# A helical minibinder against an archaeal 2'-5' RNA ligase family protein

The starting design was a 91-residue minibinder that laid three helices against a 2'-5' RNA ligase family protein from a Candidatus Bathyarchaeota archaeon.

Target sequence: MPADMSGRIFHVQEILKTVDPRHVYHVPAYFHVTLKLVGWLDDQLKENLPVVLHLIERELQLFKAPMVIFHGVSYFPDVVYLKLHDPKGTIRSMNEVLVGKLGGLIRNFAFEGDSFMPHVTIATFKTKDVDPLLRMVGTMADTGLGSTVLSEVRIVEFRAHLAYGSPKEQIESLRPVQVIHLSEE

Starting design: MSEEELKKKFEKHFEKIQKLLEELKEMLEDPDTPDGEIKFQFKQIRSMMIYLRNFIEKNPLSPELKEELRAKYEELKEKYFEFLDIFREKQ

Computed backbone of the complex, before any changes:
């Protein structure tokens, strides 16, 4: 996530913390848009991994870095997230290419394809009594954080058991395997 | 897209979410299922439910059909919370 956009997201989080500080407010290094889930790192994926990484890089390098718009703060009962708008459809196209080209080598997860809804999770609830926080989130339903260009795709080993812990654990939950830089323009 | 086609598309996604919730129930009942897999299953279901909620609100559906589909969405949401409560009690 670009640093200026991370700063805008941090501002939203600080407002939410004044209402209810008990939750996991994710650190800037954690902010991401999930493009594709590749699969569990089992023996089969480990054997195929060099081919999978090569194909992901080859296919994604064909795309220009997408411009996206963050507009609206929303929630599901256990998270607060930012709505992502993809006006040129580039994020969706990248997901569809990976689903299509990698389908025989990786698992296709149910939320991909037609159900693909990119977003950024910014807080995860630790309690159930969140009505005041949800009212504050409701006042931000039309909050615009502006646009940014996402010029980097990271292939990560996601360690879900660390994702909701300390700042260091959150960073460790997204262990990078490979970084792909997208051309601008 | 006709209202009938939109309802069929909704039902396709609704059934996918129901299947994932049944899998989640089995994962919660199996003591050998790692917590990381359970947390990931919750994330997957949540993403699809966000999509389904937006589908109901964004498409040109009659008020009667919107209410019907919202009720089905609430059924999924109730099961999601039930399983989330079970998972959090084990923590």
């Amino acid at each position: 996530m670009p640093a200026d956009m991370s700063g805008r997201i941090f501002h939203v989080q600080e407002i939410l913390k004044t209402v209810d500080p008990r939750h996991v407010y994710h650190v800037p290094a954690y902010f991401h848009v999930t493009l594709k889930l590749v699969g569990w790192l089992d023996d089969q994926l480990k054997e195929n991994l060099p081919v999978v990484l090569h194909l992901i890089e080859r296919e994604l390098q064909l795309f220009k870095a997408p411009m996206v718009i963050f507009h609206g703060v929303s929630y599901f009962p256990d998270v607060v997230y930012l709505k992502l708008h993809d006006p040129k459809g580039t994020i969706r196209s990248m997901n569809e290419v990976l689903v299509g080209k990698l389908g025989g080598l990786i698992r296709n997860f149910a939320f991909e394809g037609d159900s693909f809804m990119p977003h950024v999770t910014i807080a995860t609830f630790k309690t159930k009594d969140v009505d005041p926080l949800l009212r504050m989130v409701g006042t931000m339903a039309d909050t615009g954080l502006g646009s940014t260009v996402l010029s980097e795709v990271r292939i990560v080993e996601f360690r879900a058991h660390l994702a909701y812990g300390s700042p260091k654990e959150q960073i460790e939950s997204l262990r990078p395997v490979q970084v792909i830089h997208l051309s601008e323009e | 897209m006709s209202e009938e086609e939109l309802k069929k598309k909704f039902e396709k996604h609704f059934e996918k979410i129901q299947k994932l919730l049944e899998e989640l129930k089995e994962m919660l009942e199996d003591p050998d299922t790692p917590d990381g897999e359970i947390k990931f299953q919750f994330k997957q279901i949540r993403s699809m439910m966000i999509y389904l909620r937006n589908f109901i609100e964004k498409n040109p559906l009659s008020p009667e059909l919107k209410e019907e589909l919202r009720a089905k969405y609430e059924e999924l949401k109730e099961k999601y919370f039930e399983f989330l409560d079970i998972f959090r009690e084990k923590q």

Helix 2 supplied most of the interface. At one end, its F40 rested against target L37, W40 and F109. Further along, M48 and Y51 covered the target loop from A110 to M117, while R46 formed a salt bridge with target D78 and I50 met target F76 and Y81. Helix 1 flanked one side, with H13 hydrogen-bonded to target S115. Helix 3 flanked the other, reaching target P77, D78 and K128.

All structures and binding outcomes described here were predicted by computer, and none was measured. Each candidate was made from the current lead, initially the starting design, and edits always refer to binder residues.

## 1. E37K

E37K left predicted affinity about the same. Lysine lay against target W40 as glutamate had, suggesting that this helix 2 contact depended little on charge. The edit was not kept.

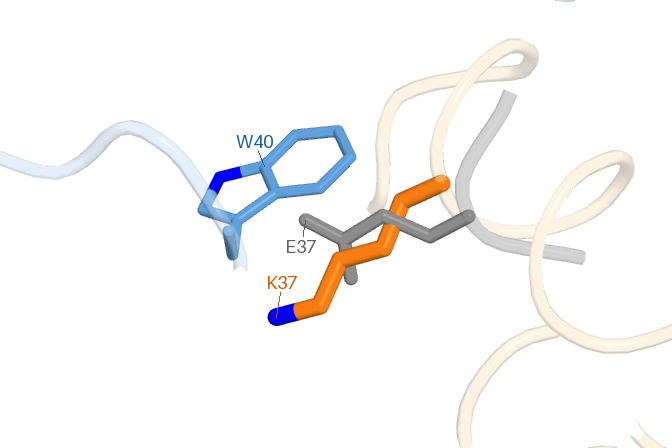
E37K beside target W40, with the old side chain gray, the new one orange and target residues blue. Only one of the repeated predictions is pictured each time, with dashes for its possible hydrogen bonds; the text counts only contacts that most of the models share.

## 2. E37K + R46Q

E37K + R46Q was predicted to bind about as well as the current lead, which stayed in place. Glutamine replaced the salt bridge to target D78 with a hydrogen bond, kept target V79 and traded F76 for P77. A neutral polar partner for the aspartate appeared sufficient.

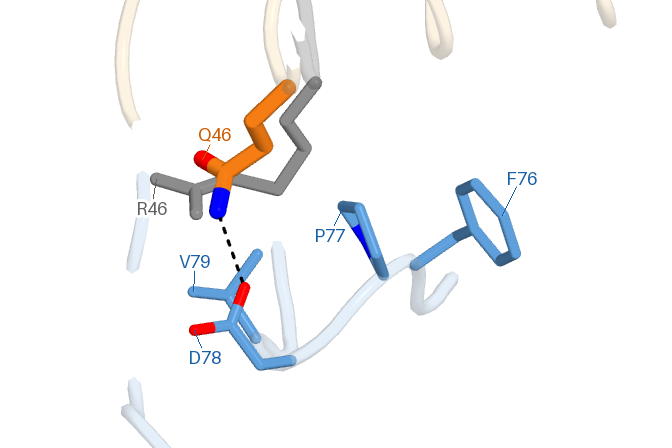
R46Q with target F76, P77, D78 and V79.

## 3. S47F

S47F made no appreciable difference to predicted binding and was set aside. Serine had touched only target F111, whereas the ring also reached T34 and H119. Binder Y51, however, lost its hydrogen bond to the target D114 backbone, which may have offset the added packing.

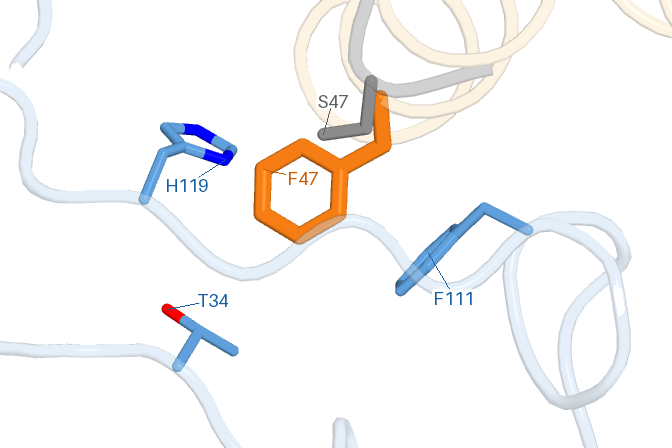
S47F with target T34, F111 and H119.

## 4. H13P + R46L + M48E

Predicted affinity fell with H13P + R46L + M48E. The candidate could not be placed reliably, so only general chemistry offered explanations. Proline could have disrupted helix 1, leucine could not pair with target D78, and glutamate put a charge where methionine had covered target A110 and F111.

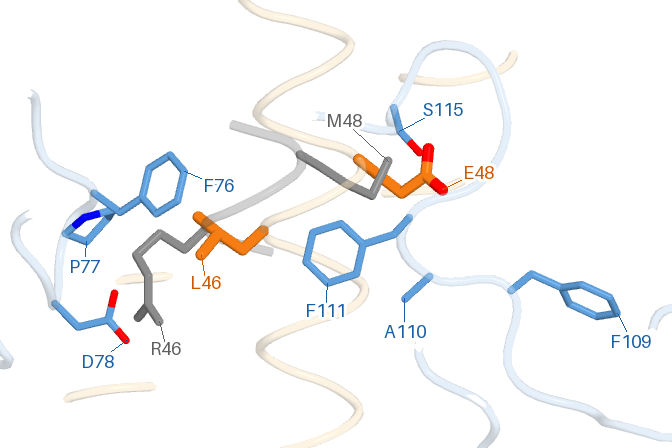
R46L and M48E with target residues including F76, D78, A110 and F111.

## 5. K39A + K43R

K39A + K43R brought neither a predicted gain nor a loss, and was not retained. Both lysines had only grazed the target, K39 near its A160, H161 and Y164, and K43 near its F158. There may have been little to lose, although the new side chains' positions were uncertain.

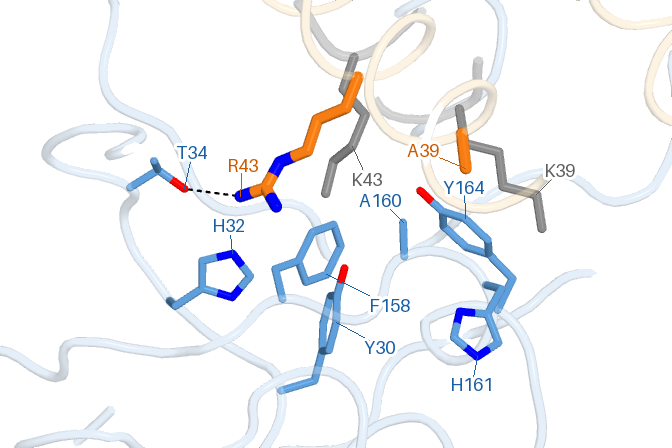
K39A and K43R with target residues including F158, A160, H161 and Y164.

## 6. E37I + R46L + K77R

E37I + R46L + K77R was predicted to bind worse. The original residues had met target W40, D78 and P77, respectively, and no dependable arrangement emerged for their replacements. R46L had now appeared in two predicted losses, consistent with target D78 needing a polar partner, but it was not tested alone.

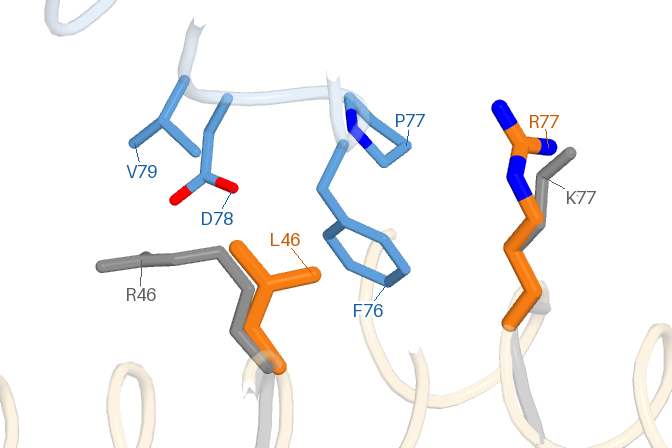
R46L and K77R, laid onto the earlier design's pose, with target F76, P77, D78 and V79.

## 7. E37I + L84N + R88K

E37I + L84N + R88K was expected to reduce affinity. In the current lead, L84 rested on target D78 and R88 hydrogen-bonded to the target F125 backbone. Replacing them may have loosened helix 3, but the binding geometry was unresolved, and E37I, shared with the previous candidate, could also have contributed.

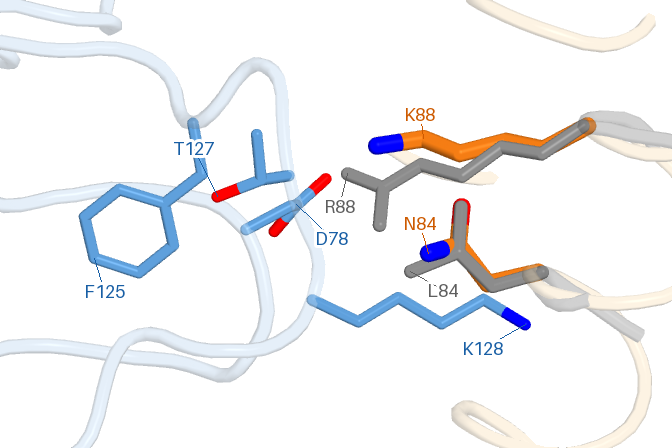
L84N and R88K with target D78, F125, T127 and K128.

## 8. M48S

With M48S, predicted affinity held roughly steady, and the starting design remained the current lead. Methionine had covered target A110, F111 and S115, while serine's placement was uncertain. A long hydrophobic side chain seemed dispensable here.

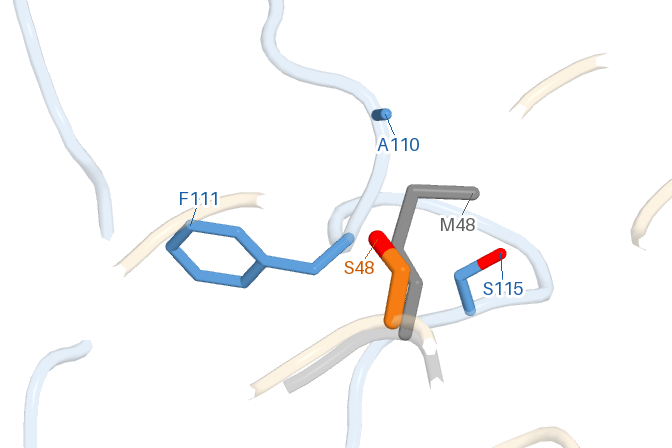
M48S with target A110, F111 and S115.

## 9. F40V + Y51V

F40V + Y51V was predicted to bind much as before and was not adopted. V40 kept target W40 and exchanged L37 and F109 for F158. V51 kept target S115 and M117 but lost the hydrogen bond to the D114 backbone. Neither aromatic ring appeared essential.

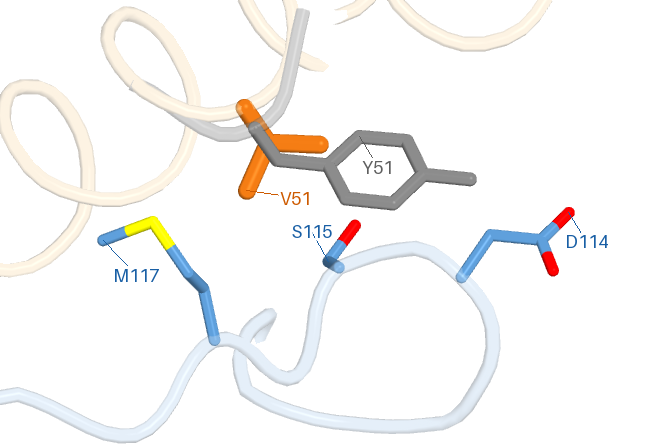
Y51V with target D114, S115 and M117.

## 10. Q44I + R53Q

Q44I + R53Q was predicted to bind better. Q44 had touched target F109 and F111 and hydrogen-bonded to the A110 backbone, whereas isoleucine made a hydrophobic contact with target L37. Q53 preserved arginine's hydrogen bonds to target Y81 and the Y75 backbone without the charge. Binder F40 and K43 also gained contact with target F158, and I50 with target H119. Helix 2 may have seated more snugly, though neither edit could be credited alone. Both were carried forward.

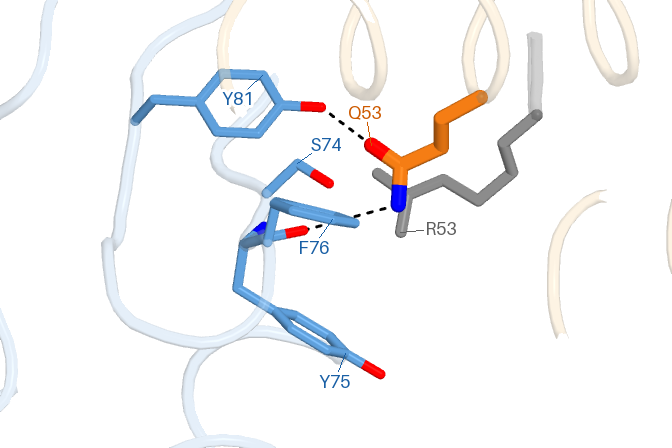
R53Q with target S74, Y75, F76 and Y81.

## 11. H13T + I50N + Y51M

H13T + I50N + Y51M produced a large predicted loss. No trustworthy pose was obtained. I50 had sat among the rings of target F76, Y81 and H119, where a polar asparagine would plausibly be costly to bury. Replacing H13 and Y51 also put their hydrogen bonds to target S115 and D114 at risk, so the cause could have been shared.

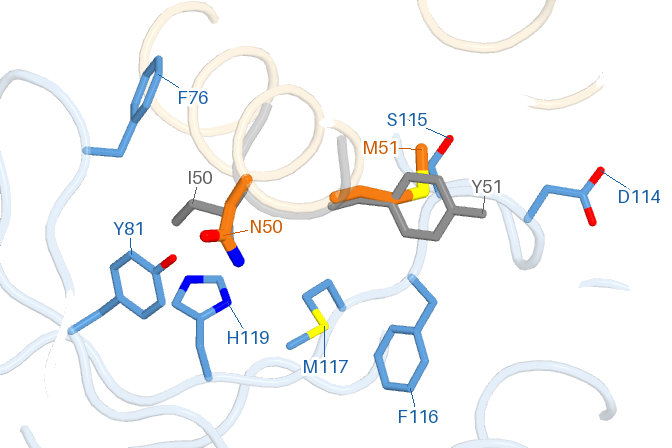
I50N and Y51M, laid onto the earlier design's pose, with target residues including F76, Y81, D114 and M117.

## 12. E11D + G36D + S47H

Predicted affinity rose with E11D + G36D + S47H, which became the current lead. Glycine had scarcely reached the target, but D36 met target W40 and hydrogen-bonded to target H161. H47 extended to target T34, F111 and H119, where serine had made little contact. Position 11 had no consistent partner before or after. The additions on helix 2 apparently outweighed losses elsewhere, including the salt bridge from binder K12 to target D114.

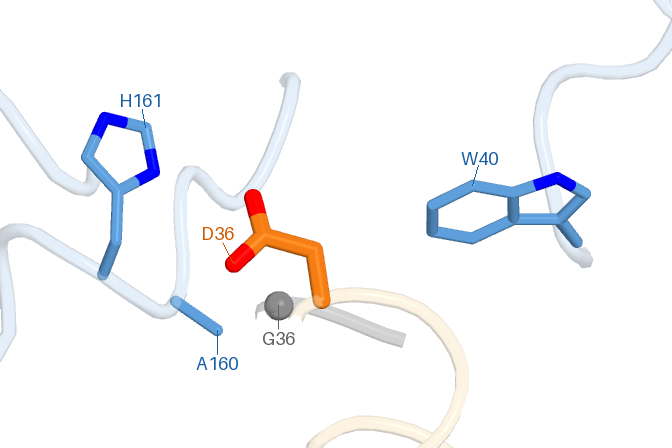
G36D with target W40, A160 and H161.

## 13. K39L

K39L was predicted to bind far more tightly. Lysine had touched target A160, while leucine lay against both A160 and H161, and binder Y73 gained contact with target F76. Leucine could plausibly cover this small target helix without the cost of stripping water from a charge, although the contact changes were modest for so large an effect. The edit was kept.

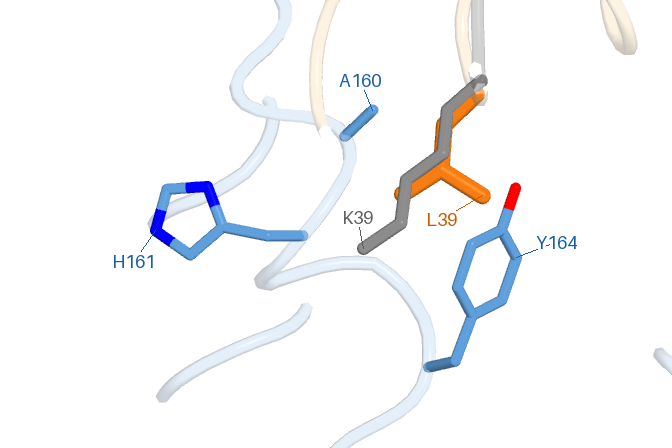
K39L with target A160, H161 and Y164.

## 14. H47S

The reversion H47S was predicted to bind more weakly. Histidine had reached target T34 and H119, whereas serine touched only F111. This single edit showed that H47 contributed to the current lead's predicted affinity, probably by filling space that serine left open.

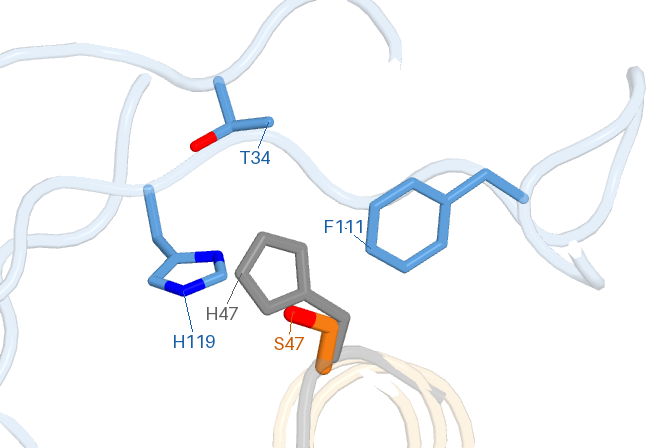
H47S with target T34, F111 and H119.

## 15. H47R + N54M + Y73I

H47R + N54M + Y73I gave a predicted loss. Arginine still reached target T34 and H119 and added F111, and I73 still touched target F76. M54 kept target M117 but replaced a hydrogen bond to target Y81 with simple packing. The charge at position 47 or the lost polarity at 54 may have mattered, but the edits could not be separated.

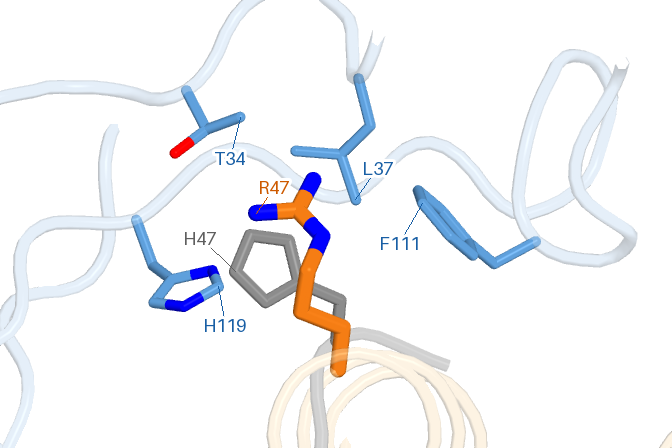
H47R with target T34, L37, F111 and H119.

## 16. N54I

Predicted affinity fell with N54I alone. Isoleucine stayed against target M117 but could not hydrogen-bond to target Y81, and binder F40 lost contact with target W40. The site seemed to suit a small polar amide better than a branched hydrocarbon, though the hydrogen bond need not have been the reason.

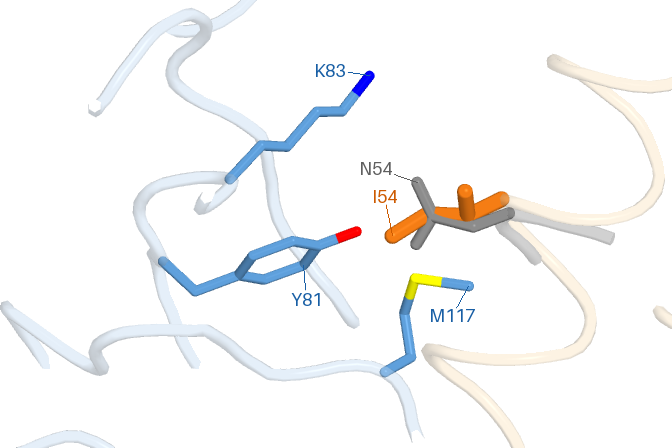
N54I with target Y81, K83 and M117.

## 17. F81E

F81E was expected to enhance affinity and joined the current lead. Phenylalanine had only brushed target P77, whereas glutamate rested against it. Binder I44, M48 and I50 gained packing with target L37, S115 and M117, respectively, while Q53 and N54 lost hydrogen bonds to target Y75 and Y81. A polar residue may have suited this edge of helix 3, but the mixed contact changes did not clearly explain the result.

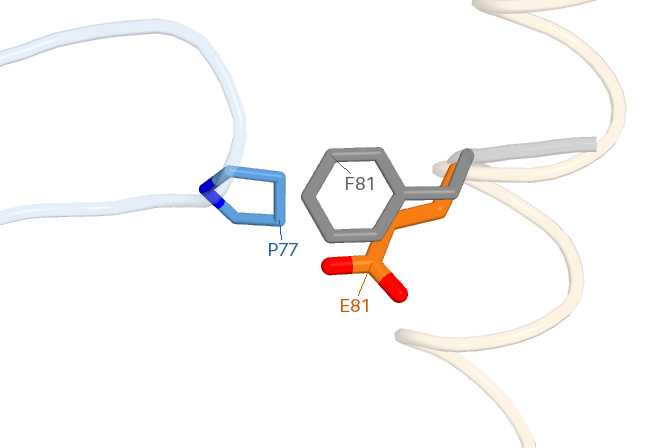
F81E beside target P77.

## 18. E37Q + F40V + M48V

E37Q + F40V + M48V was predicted to bind better, and all three edits were kept. Q37 stayed on target W40, V40 exchanged target L37 for F158, and V48 added target A110 to its contacts with F111 and S115. Binder K16 gained a hydrogen bond to the target A110 backbone and a salt bridge with target D114, although binder K43 and H47 lost some packing. The smaller side chains may have let helix 1 approach more closely, but no single edit could take the credit.

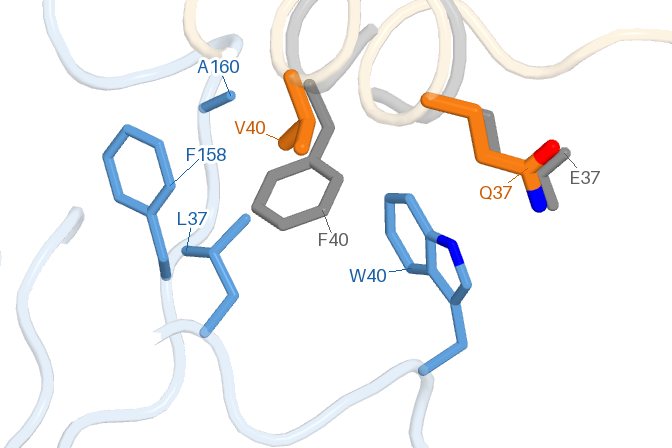
E37Q and F40V with target L37, W40, F158 and A160.

## The final design and the target's preferences

Candidate 18 was the best overall and was predicted to bind far better than the starting design. It carried E11D + G36D + E37Q + K39L + F40V + Q44I + S47H + M48V + R53Q + F81E.

Final design: MSEEELKKKFDKHFEKIQKLLEELKEMLEDPDTPDDQILVQFKIIRHVMIYLQNFIEKNPLSPELKEELRAKYEELKEKYEEFLDIFREKQ

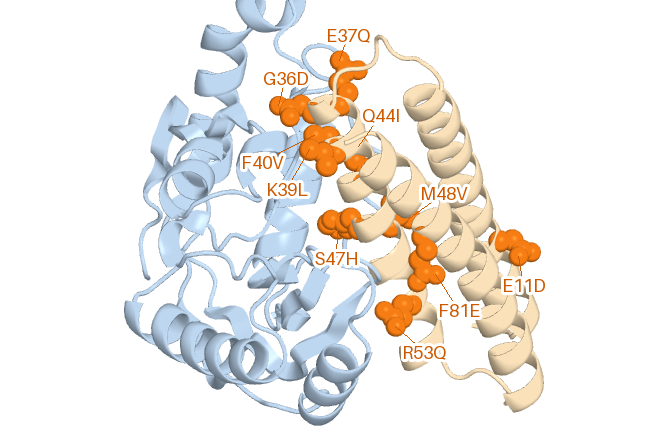
The whole final complex, with the target pale blue, the binder pale orange and side chains that differ from the start as orange spheres.

The predictions favored an interface carried by helix 2, with aliphatic side chains set among polar partners. The clearest preference was for leucine at binder position 39, against target A160, H161 and Y164, with neighboring binder D36 hydrogen-bonding to the same target helix. Binder V40, I44, V48 and I50 covered a largely hydrophobic surface that included target W40, L37, F111 and M117. Large side chains were not required at 40 or 48.

Among the polar positions, the predictions favored histidine over serine at 47, facing target F111 and H119, asparagine over isoleucine at 54, and glutamate over phenylalanine at 81. Arginine or glutamine served at 46, opposite target D78, and at 53, opposite target Y81. On the flanks, binder K12 and K16 paired with target D114, and binder D85 with target K128.

The predictions argued against shrinking H47 to serine or making position 54 hydrophobic. Less certainly, because these edits came only in combinations, they disfavored proline in helix 1, isoleucine at 37, leucine at 46, a charge at 47 or 48, a polar residue at 50, and the joint replacement of L84 and R88.